# Recognition of a bacterial DUF6017 domain-containing protein by a minibinder

The target was a DUF6017 domain-containing protein from bacteria.

Target sequence: MPFAHGEAATPPERKRTEAKSNSAVEIYREIIKDNIEYDHLIQNCKIDKDRLDEIVDLMLETVCTARKTIRIAGDDYPAELVKSKFLKLNSSHIEFVLDCMRENTTKVRNIKQYLKAVLFNAPSTIDSYYTALVNHDLYGGE

Starting minibinder: NEEELEELEELIEEFEELLQKILKEINNKKISSKTKKQLKKAVQGMLSYLKQIAKMAKDDDDDDEDDKEIAYAAAKAKLRFNKSKFKKILQ

In silico complex, binder last:
């Protein structure tokens, strides 16, 4: 006999509408956390968890926007471009952004817009010199 | 905004001085000829970028003061990161 005893209790309707919106948001949150290696980052005792969570939340907010354009440091970019760039960010990019937050954030009135700009520029910032030099140090610096 | 610009200009000068010092000392490094060539190219590229940022900083046109503040701060973040990496070459 199937027992529906207590099964007819009333907690079945919670969060249906919210779950639909939250389901998409949570999918992106997990993608972002995997891409930046969140679990690995949080194991590093030098990482400020509150700041890391602020970065993840901002990335998530940006990726989940319904807007067609996103403004970065005075220029409008197609939202799909910004979303694609944010979804490709890795742990090294996030460590750079965390360093920026520590060293210089009190001077900027709109911290969210500052963080968007630093996140958007993180790949080119790290790649402009760092990747090429590190590769050559491994081969040439002996 | 004027303070952010002054800080950016100071950072540009400091980084230019560092890059010129690296160029003068690069031949003393015990690294391959290929790595020296790549490092010289990287230093010259960064010097060129510093000139572009300096030009951007002089160009007042069109931009909202809030947008300029963000652009200067993001430029400073990029320059500080790269300056610290280039500084290690002398160490």
């Amino acid at each position: 006999m199937p027992f529906a005893h207590g099964e007819a209790a009333t907690p079945p309707e919670r969060k249906r509408t919210e779950a639909k919106s939250n389901s998409a948001v949570e999918i992106y949150r997990e993608i972002i956390k995997d891409n930046i290696e969140y679990d690995h980052l949080i194991q590093n005792c030098k990482i400020d968890k509150d700041r890391l969570d602020e970065i993840v939340d901002l990335m998530l907010e940006t990726v989940c926007t319904a807007r067609k354009t996103i403004r970065i440091a005075g220029d409008d970019y197609p939202a799909e471009l910004v979303k694609s760039k944010f979804l490709k960010l890795n742990s090294s990019h996030i460590e750079f952004v965390l360093d920026c937050m520590r060293e210089n954030t009190t001077k900027v009135r709109n911290i969210k817009q500052y963080l968007k700009a630093v996140l958007f520029n993180a790949p080119s910032t790290i790649d402009s010199y760092y990747t090429a030099l590190v590769n050559h140090d491994l081969y040439g610096g002996e | 905004n004027e303070e952010e610009l002054e800080e950016l200009e100071e950072l540009i000068e400091e980084f230019e001085e560092l890059l010129q010092k690296i160029l003068k000392e690069i031949n003393n490094k015990k690294i391959s000829s290929k790595t020296k060539k790549q490092l010289k190219k990287a230093v010259q590229g960064m010097l060129s970028y510093l000139k572009q940022i300096a030009k951007m900083a002089k160009d007042d046109d069109d931009d909202d003061e809030d947008d300029k503040e963000i652009a200067y701060a993001a430029a400073k973040a990029k320059l500080r990161f790269n300056k610290s990496k280039f500084k290690k070459i002398l160490q």

Nothing was measured in a laboratory: the structures and the effect of each change were all computational predictions.

## The third helix and the target's aromatic side chains

The first candidate carried Lys78Gln and Phe81Trp, and computed binding rose sharply. The starting design had no reliable placement on the target. Now both new side chains, in the binder's third helix, lay against the target's Phe96, and Gln78 hydrogen-bonded to the backbone of target Asn121. A broader aromatic ring and a neutral amide plausibly suited this partly nonpolar surface, although their contributions could not be separated. This candidate became the baseline.

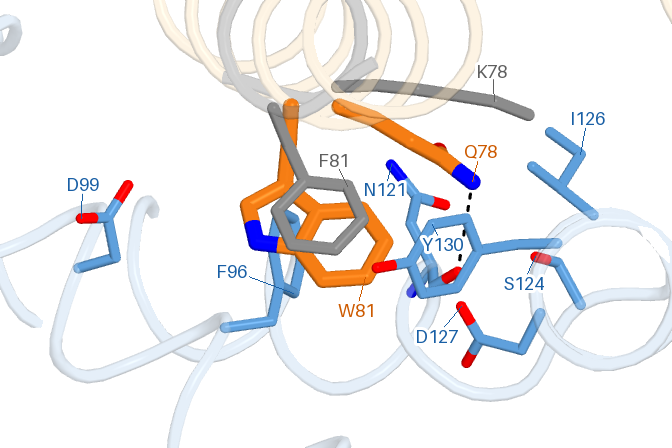
Lys78Gln and Phe81Trp near target Phe96, Asp99 and Asn121, with old side chains in gray, new ones in orange and target residues in blue. The close-ups each come from a single predicted structure, whose polar contacts are dashed; the discussion ignores those that don't recur across predictions.

With Ala73Val and Ala77Ser, computed binding went down. In the baseline, binder Ala73 rested against the target's Tyr114, while Ala77 grazed target Phe96, Cys100 and Tyr114. The candidate could not be placed with confidence and was set aside. A branched valine may have needed too much room, or a serine hydroxyl may have been poorly accommodated among nonpolar neighbours.

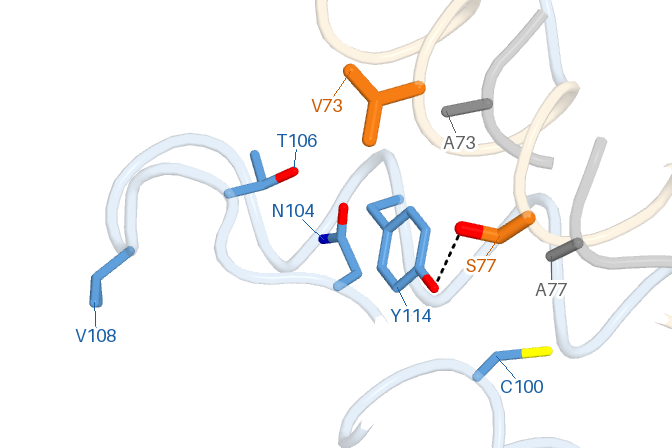
Ala73Val and Ala77Ser beside target Cys100, Thr106 and Tyr114.

Asp62Thr with Ala74Ile sent computed binding steeply down. The binder's loop residue Asp62 had only brushed the target's Ala73 and Gly74, whereas binder Ala74 sat directly against target Ala117. No dependable arrangement emerged, and the baseline stood. Two facing methyl groups can imply a close approach, so crowding by isoleucine was a reasonable, unproven explanation.

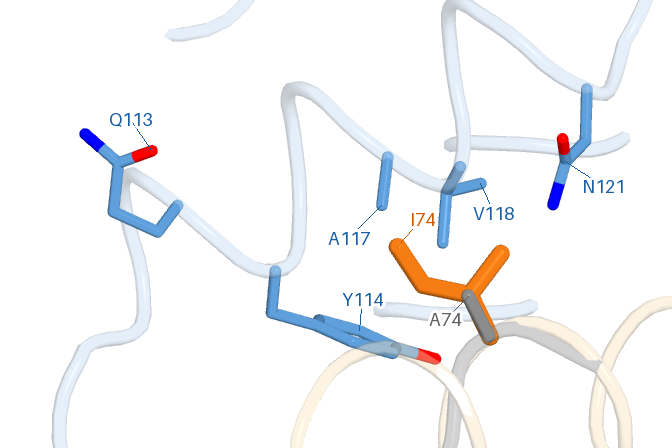
Ala74Ile, laid onto the baseline's pose, with target Tyr114, Ala117 and Asn121.

Tyr49Leu and Ala77Gly together raised computed binding. Position 49, in the binder's second helix, had no persistent contact with the target before or after. Gly77 kept light contact with target Phe96 and Cys100 but no longer reached Tyr114. The binder shifted, its Glu4 and Glu69 came against the target's Thr106, and Glu4 formed a hydrogen bond there. Removing a methyl group may have let the helix settle, though the leucine could have acted through the binder's own fold. Both substitutions were carried forward.

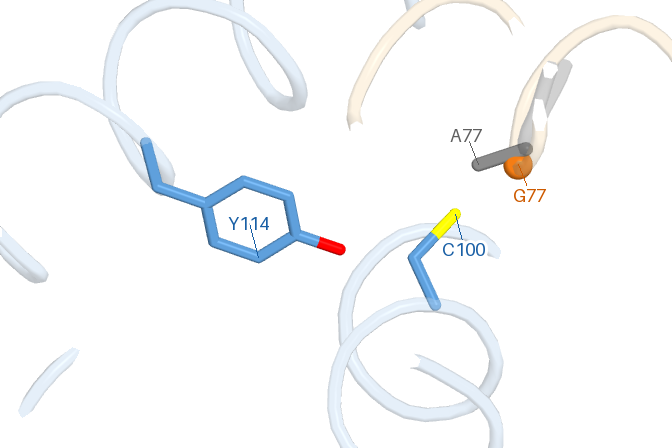
Ala77Gly next to target Cys100 and Tyr114.

## Polar and charged groups along the third helix

Computed binding fell when Lys76Leu was combined with Asn82Asp. Binder Lys76 had skimmed the target's Thr105 and Thr106, and leucine retained only the slight Thr106 contact. Asp82 kept the asparagine's contact with target Thr125 and added contact with Ile126, including a hydrogen bond to its backbone. However, binder Glu4 and Glu69 left Thr106, with Glu69 moving to target Val108. The gains apparently failed to repay these losses, and the pair was dropped.

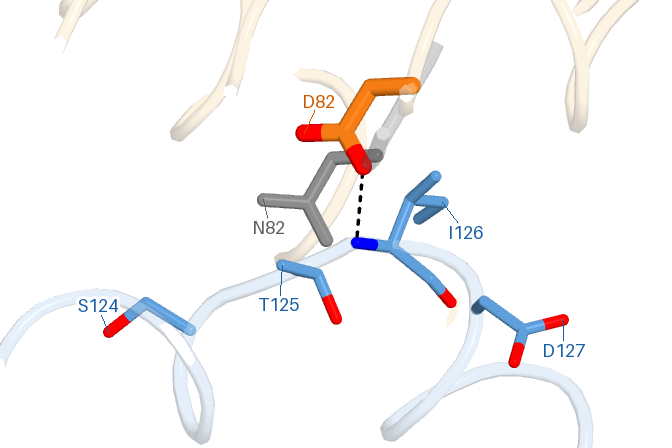
Asn82Asp beside target Thr125 and Ile126.

The candidate bearing Ala74Glu and Lys76Met suffered a large drop in computed binding. Glu74 still met the target's Ala117 and added a hydrogen bond to Asn121, while Met76 had no lasting contact. The binder moved, and its Glu69 gained a salt bridge with target Arg109, but Glu4 and Glu69 again lost Thr106. Like isoleucine, glutamate may have been too large for position 74. The baseline was retained despite the new polar bonds.

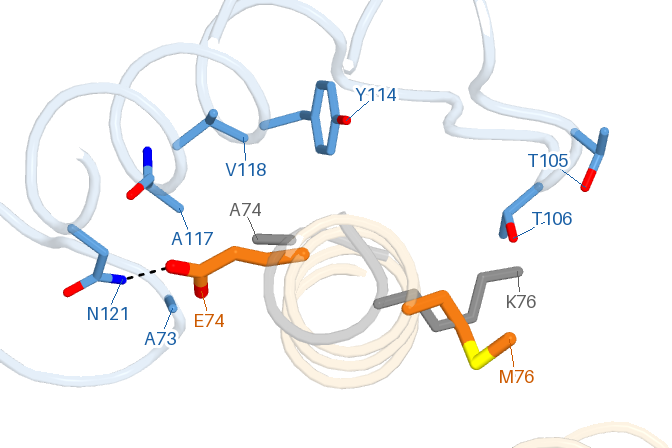
Ala74Glu and Lys76Met with target Thr106, Ala117 and Asn121.

Leu39Ile with Ala71Lys drove computed binding strongly up. In the second helix, Ile39 reached the target's Val134, where leucine had made no regular contact. Binder Ala71 had merely grazed target Ala73, but lysine lay against it and formed a salt bridge with target Asp75. Binder Asp67 traded a salt bridge with target Arg71 for a hydrogen bond to the backbone of target Gly74, and Gln78 recovered its earlier contacts with Phe96 and Asn121. Nonpolar fit and charge pairing may both have helped. This became the new baseline.

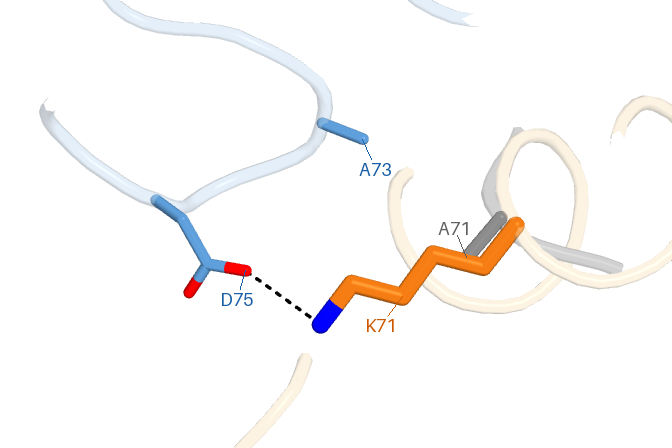
Ala71Lys facing target Ala73 and Asp75.

## The flanks around target Asp137 and Thr106

Ile31Lys and Ser84Arg lowered computed binding. The binder's loop residue Ile31 had leaned on target Leu138, whereas lysine only brushed target Glu142. Arg84 formed a salt bridge with the target's Glu103, where serine had contributed no regular contact. The binder shifted, Ile39 left target Val134, and Gln78 exchanged target Phe96 and Asn121 for Thr125. The added charge pair seemed a poor trade for nonpolar contacts, and neither change was kept.

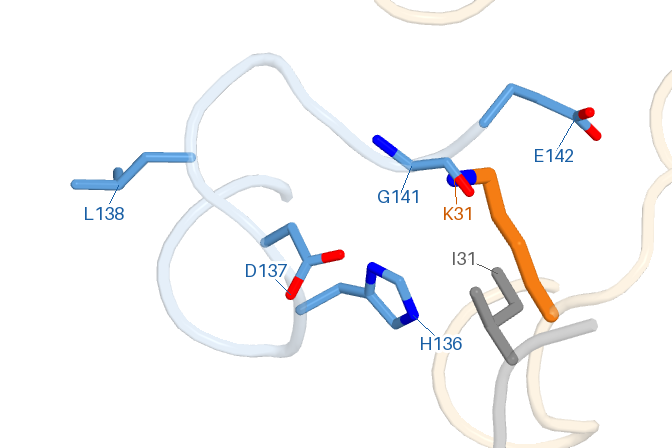
Ile31Lys near target Leu138 and Glu142.

A steep fall in computed binding followed Gly45Ser and Ala73Leu. Neither glycine nor serine at binder position 45 engaged the target consistently. Leu73 touched target Thr106 and Tyr114, as alanine had, but other contacts gave way: binder Ile39 with target Val134, Glu69 with Thr106, and Asp67 with the Gly74 backbone. Taken with the valine result, this suggested that extra bulk at position 73 disturbed the fit. The baseline stayed.

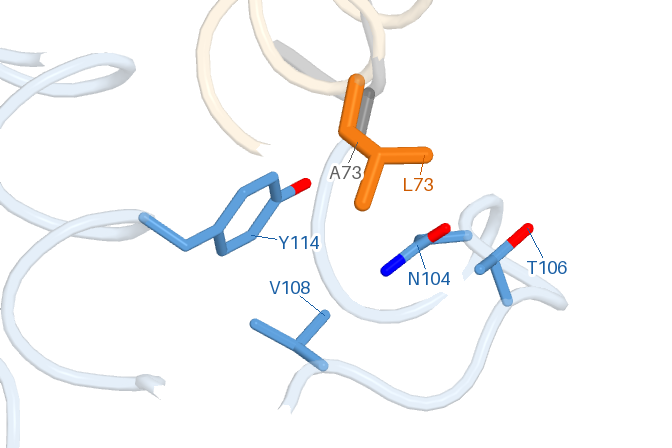
Ala73Leu beside target Thr106 and Tyr114.

For Glu69Lys with Phe86Leu, computed binding declined. Binder Glu69 had contacted target Thr106 and Val108 and formed a salt bridge with Arg109, while lysine kept only Thr106. Binder Asp66 also lost its bridge to Arg109, bonding instead to the backbone there and at Asn110. Leu86 preserved the phenylalanine's contact with target Ile126. Reversing a charge beside an arginine was the likelier cost, and the candidate was discarded.

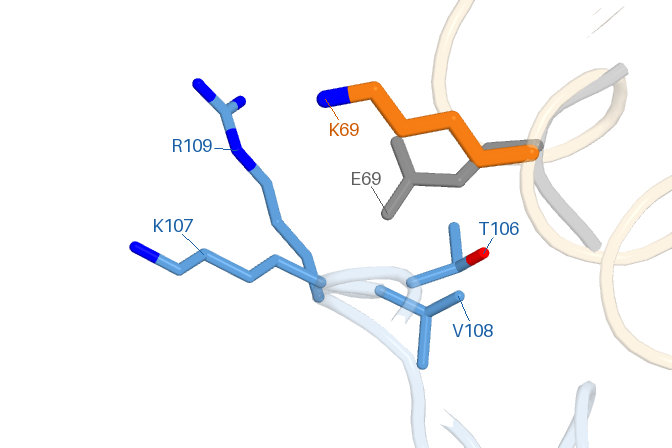
Glu69Lys near target Thr106, Val108 and Arg109.

Thr35Ile and Lys76Asp cut computed binding severely. Binder Thr35 had nestled against the target's Asp137 and hydrogen-bonded to it. Isoleucine, which has no hydroxyl, only grazed target Asn135. Asp76 retained a faint contact with target Thr106, but the binder shifted and its Glu4 left that threonine. Loss of the aspartate's partner offered one explanation, though every replacement of Lys76 had also accompanied a decline. The baseline was unchanged.

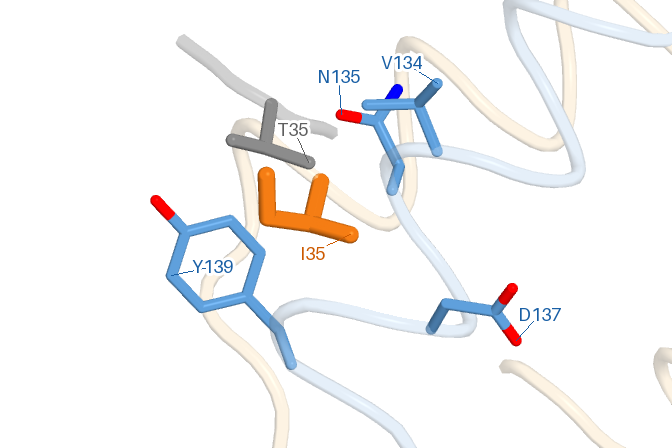
Thr35Ile with target Asn135 and Asp137.

Computed binding dropped heavily with Glu4Lys and Lys85Glu. In the first helix, Lys4 lost the glutamate's hydrogen bond and contact with target Thr106, and binder Glu69 and Ala73 also parted from that residue. Glu85 still lay against target Ile126, as lysine had. Loosening around Thr106 may have been responsible, although a new negative charge near target Asp127 could also have hurt. Neither reversal was adopted.

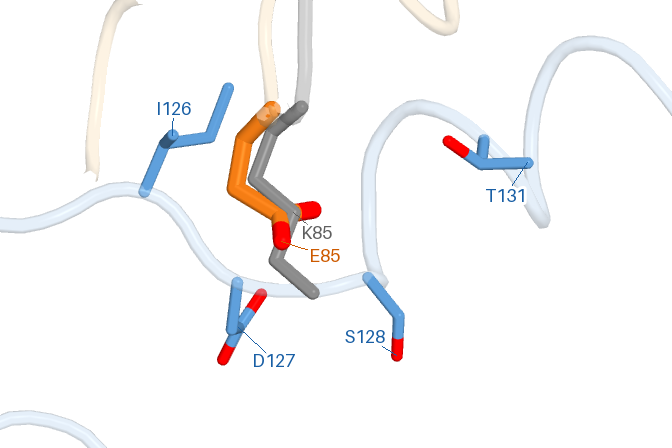
Lys85Glu near target Ile126 and Asp127.

## The central helix face and the loop at target Ile126

Ala75Leu paired with Asn82Ile brought computed binding far down. Binder Ala75 had lightly touched target Asn121, and leucine found no stable partner. In this baseline, Asn82 hydrogen-bonded to the backbone of target Ile126, whereas isoleucine lay against Thr125 and Tyr130. The binder moved, and its Thr35 and Ile39 lost target Asp137 and Val134. The asparagine may have helped set the helix's position, so the added nonpolar contact was no substitute. The baseline held.

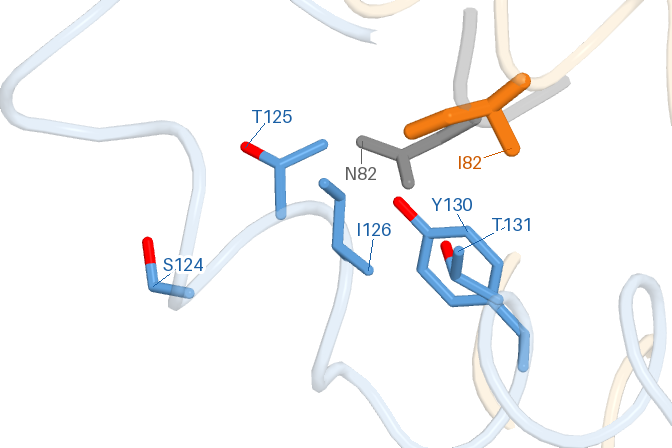
Asn82Ile among target Thr125, Ile126 and Tyr130.

Ile70Phe and Arg80Lys produced a large loss of computed binding. Binder Ile70 had fitted among the target's Ala73, Gln113 and Tyr114, while Arg80 only skimmed target Glu103. The candidate had no trustworthy placement and was not kept. Since lysine preserved the charge at a marginal contact, suspicion fell more on the phenyl ring, whose shape may not have suited the isoleucine's site.

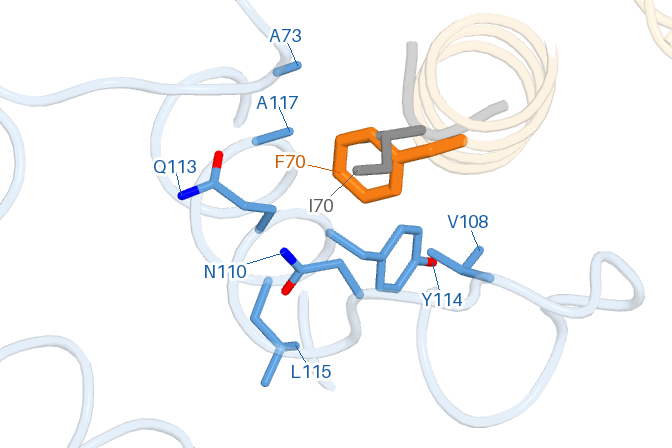
Ile70Phe, laid onto the baseline's pose, with target Ala73, Gln113 and Tyr114.

With Lys71Asn and Phe86Lys, computed binding plunged. Binder Lys71 had paired with target Asp75 and rested on target Ala73, and Phe86 had lain against target Ile126. The new complex was too uncertain to interpret and was set aside. A short, neutral asparagine could not supply the salt bridge, and lysine put a charge at a nonpolar contact, so either might have mattered.

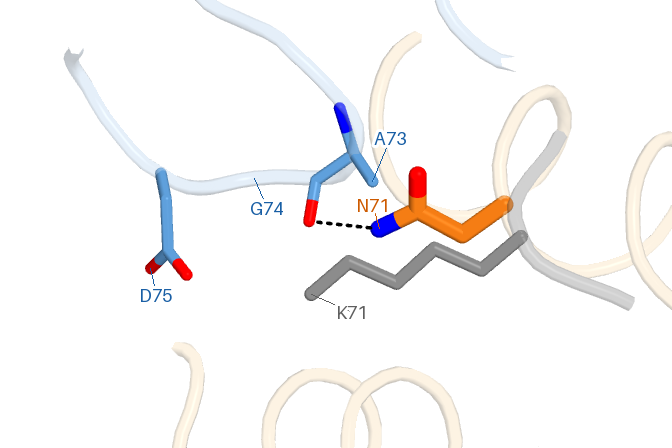
Lys71Asn beside target Ala73, Gly74 and Asp75.

Met46Gln and Arg80Asn reduced computed binding. In the second helix, Met46 had grazed target Ser124, and glutamine grazed both Ser124 and Ile126. Asn80 lacked the arginine's slight contact with target Glu103. These small differences did not clearly explain the decline, though methionine may have supported the binder's own fold. The baseline remained.

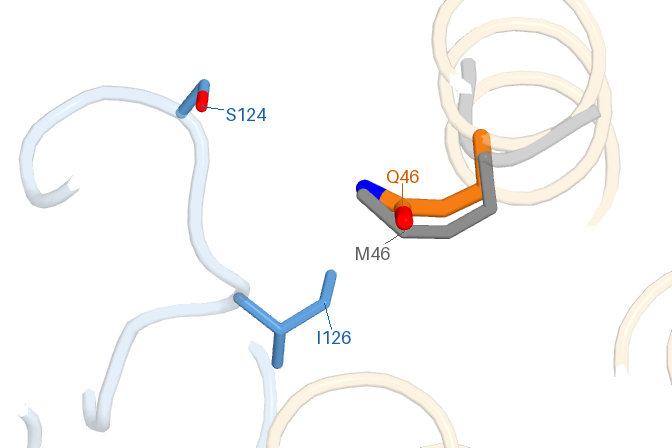
Met46Gln near target Ser124 and Ile126.

Computed binding sank markedly with Met46Tyr and Asn82Lys. Tyr46 lost the faint contact with target Ser124, and Lys82 bonded to the backbone of target Thr125 instead of Ile126. The binder shifted, gaining polar bonds elsewhere but losing the contacts of its Asp67 with target Ala73 and its Glu69 with Thr106. Aspartate, isoleucine and lysine at position 82 had each accompanied a decline, hinting that a short neutral amide fitted best. This pair was also dropped.

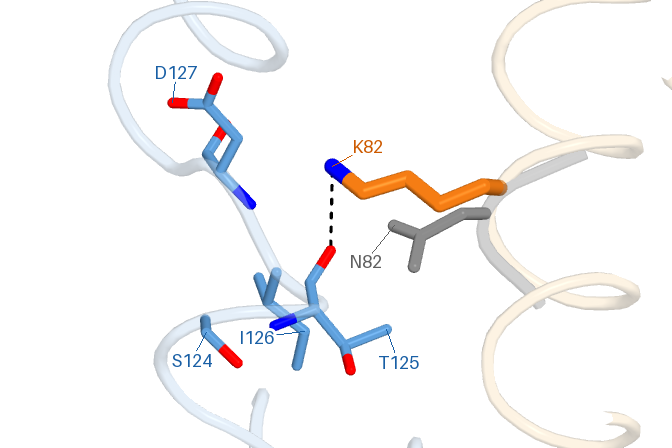
Asn82Lys along target Ser124, Thr125 and Ile126.

Thr35Ser with Arg80Lys took computed binding down by a wide margin. Ser35 kept the hydrogen bond to target Asp137 but not the threonine's close packing, and Lys80 brushed target Glu103 as arginine had. Binder Trp81 lost contact with target Glu95. Together with the isoleucine result, this suggested that position 35 needed both hydroxyl and methyl. However, the contacts hardly accounted for so large a fall, and Arg80Lys had now appeared in two steep declines. The baseline was kept.

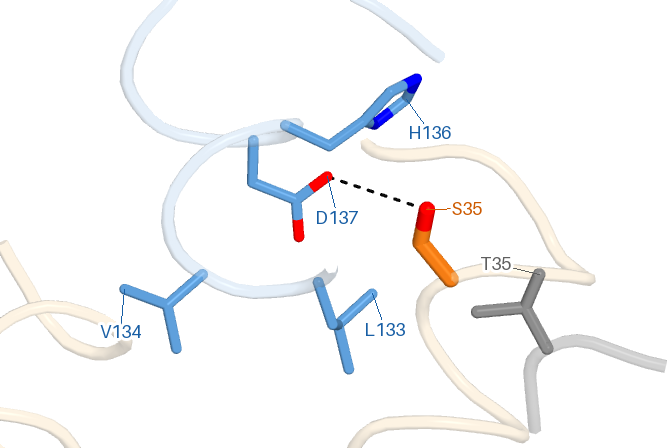
Thr35Ser beside target Val134 and Asp137.

Ile70Met and Trp81Val caused a major decrease in computed binding. Binder Ile70 had contacted target Ala73, Gln113 and Tyr114, and Trp81 had spanned target Glu95, Phe96, Asp99 and Thr125. No credible placement remained, and the substitutions were not retained. Valine probably could not cover the tryptophan's surface, while methionine, like phenylalanine, lacked isoleucine's compact branched shape.

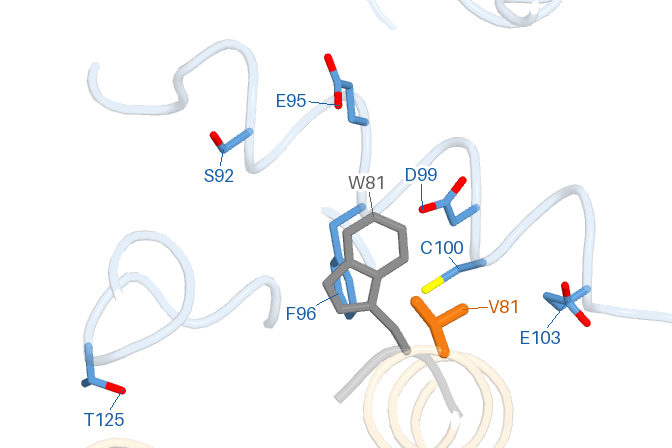
Trp81Val with target Glu95, Phe96, Asp99 and Thr125.

## What the target wants from a binder

The best design was the baseline established by Leu39Ile and Ala71Lys, which also carried Lys78Gln, Phe81Trp, Tyr49Leu and Ala77Gly. Its interface was confidently modelled, and its computed binding far exceeded that of the start.

Final sequence: NEEELEELEELIEEFEELLQKILKEINNKKISSKTKKQIKKAVQGMLSLLKQIAKMAKDDDDDDEDDKEIKYAAAKGQLRWNKSKFKKILQ

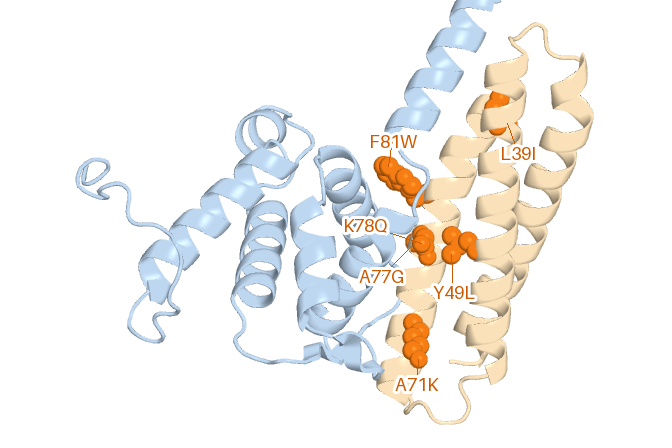
The final complex, with the target in pale blue, the binder in pale orange and side chains differing from the start as orange spheres.

Because substitutions came in pairs, preferences at single positions remained inferences. The predictions favored an interface carried mainly by the binder's third helix, with a broad aromatic Trp81 and a neutral Gln78 at target Phe96, and a branched Ile70 at target Tyr114. Between these, they favored very small residues: Ala73, Ala74 and Gly77. Nonpolar support came from binder Ile31 at target Leu138, Ile39 and Ile89 at Val134, and Phe86 at Ile126.

Around this core, the predictions favored matched polar partners. Binder Lys71 faced target Asp75, acidic Asp66 and Glu69 faced Arg109, Glu4 bonded to Thr106, Thr35 to Asp137, and Asn82 to the Ile126 backbone. They disfavored enlarging the small residues, shrinking Trp81, reshaping Ile70, reversing the charges at positions 4 and 69, and gaining a new polar bond at the cost of established contacts elsewhere.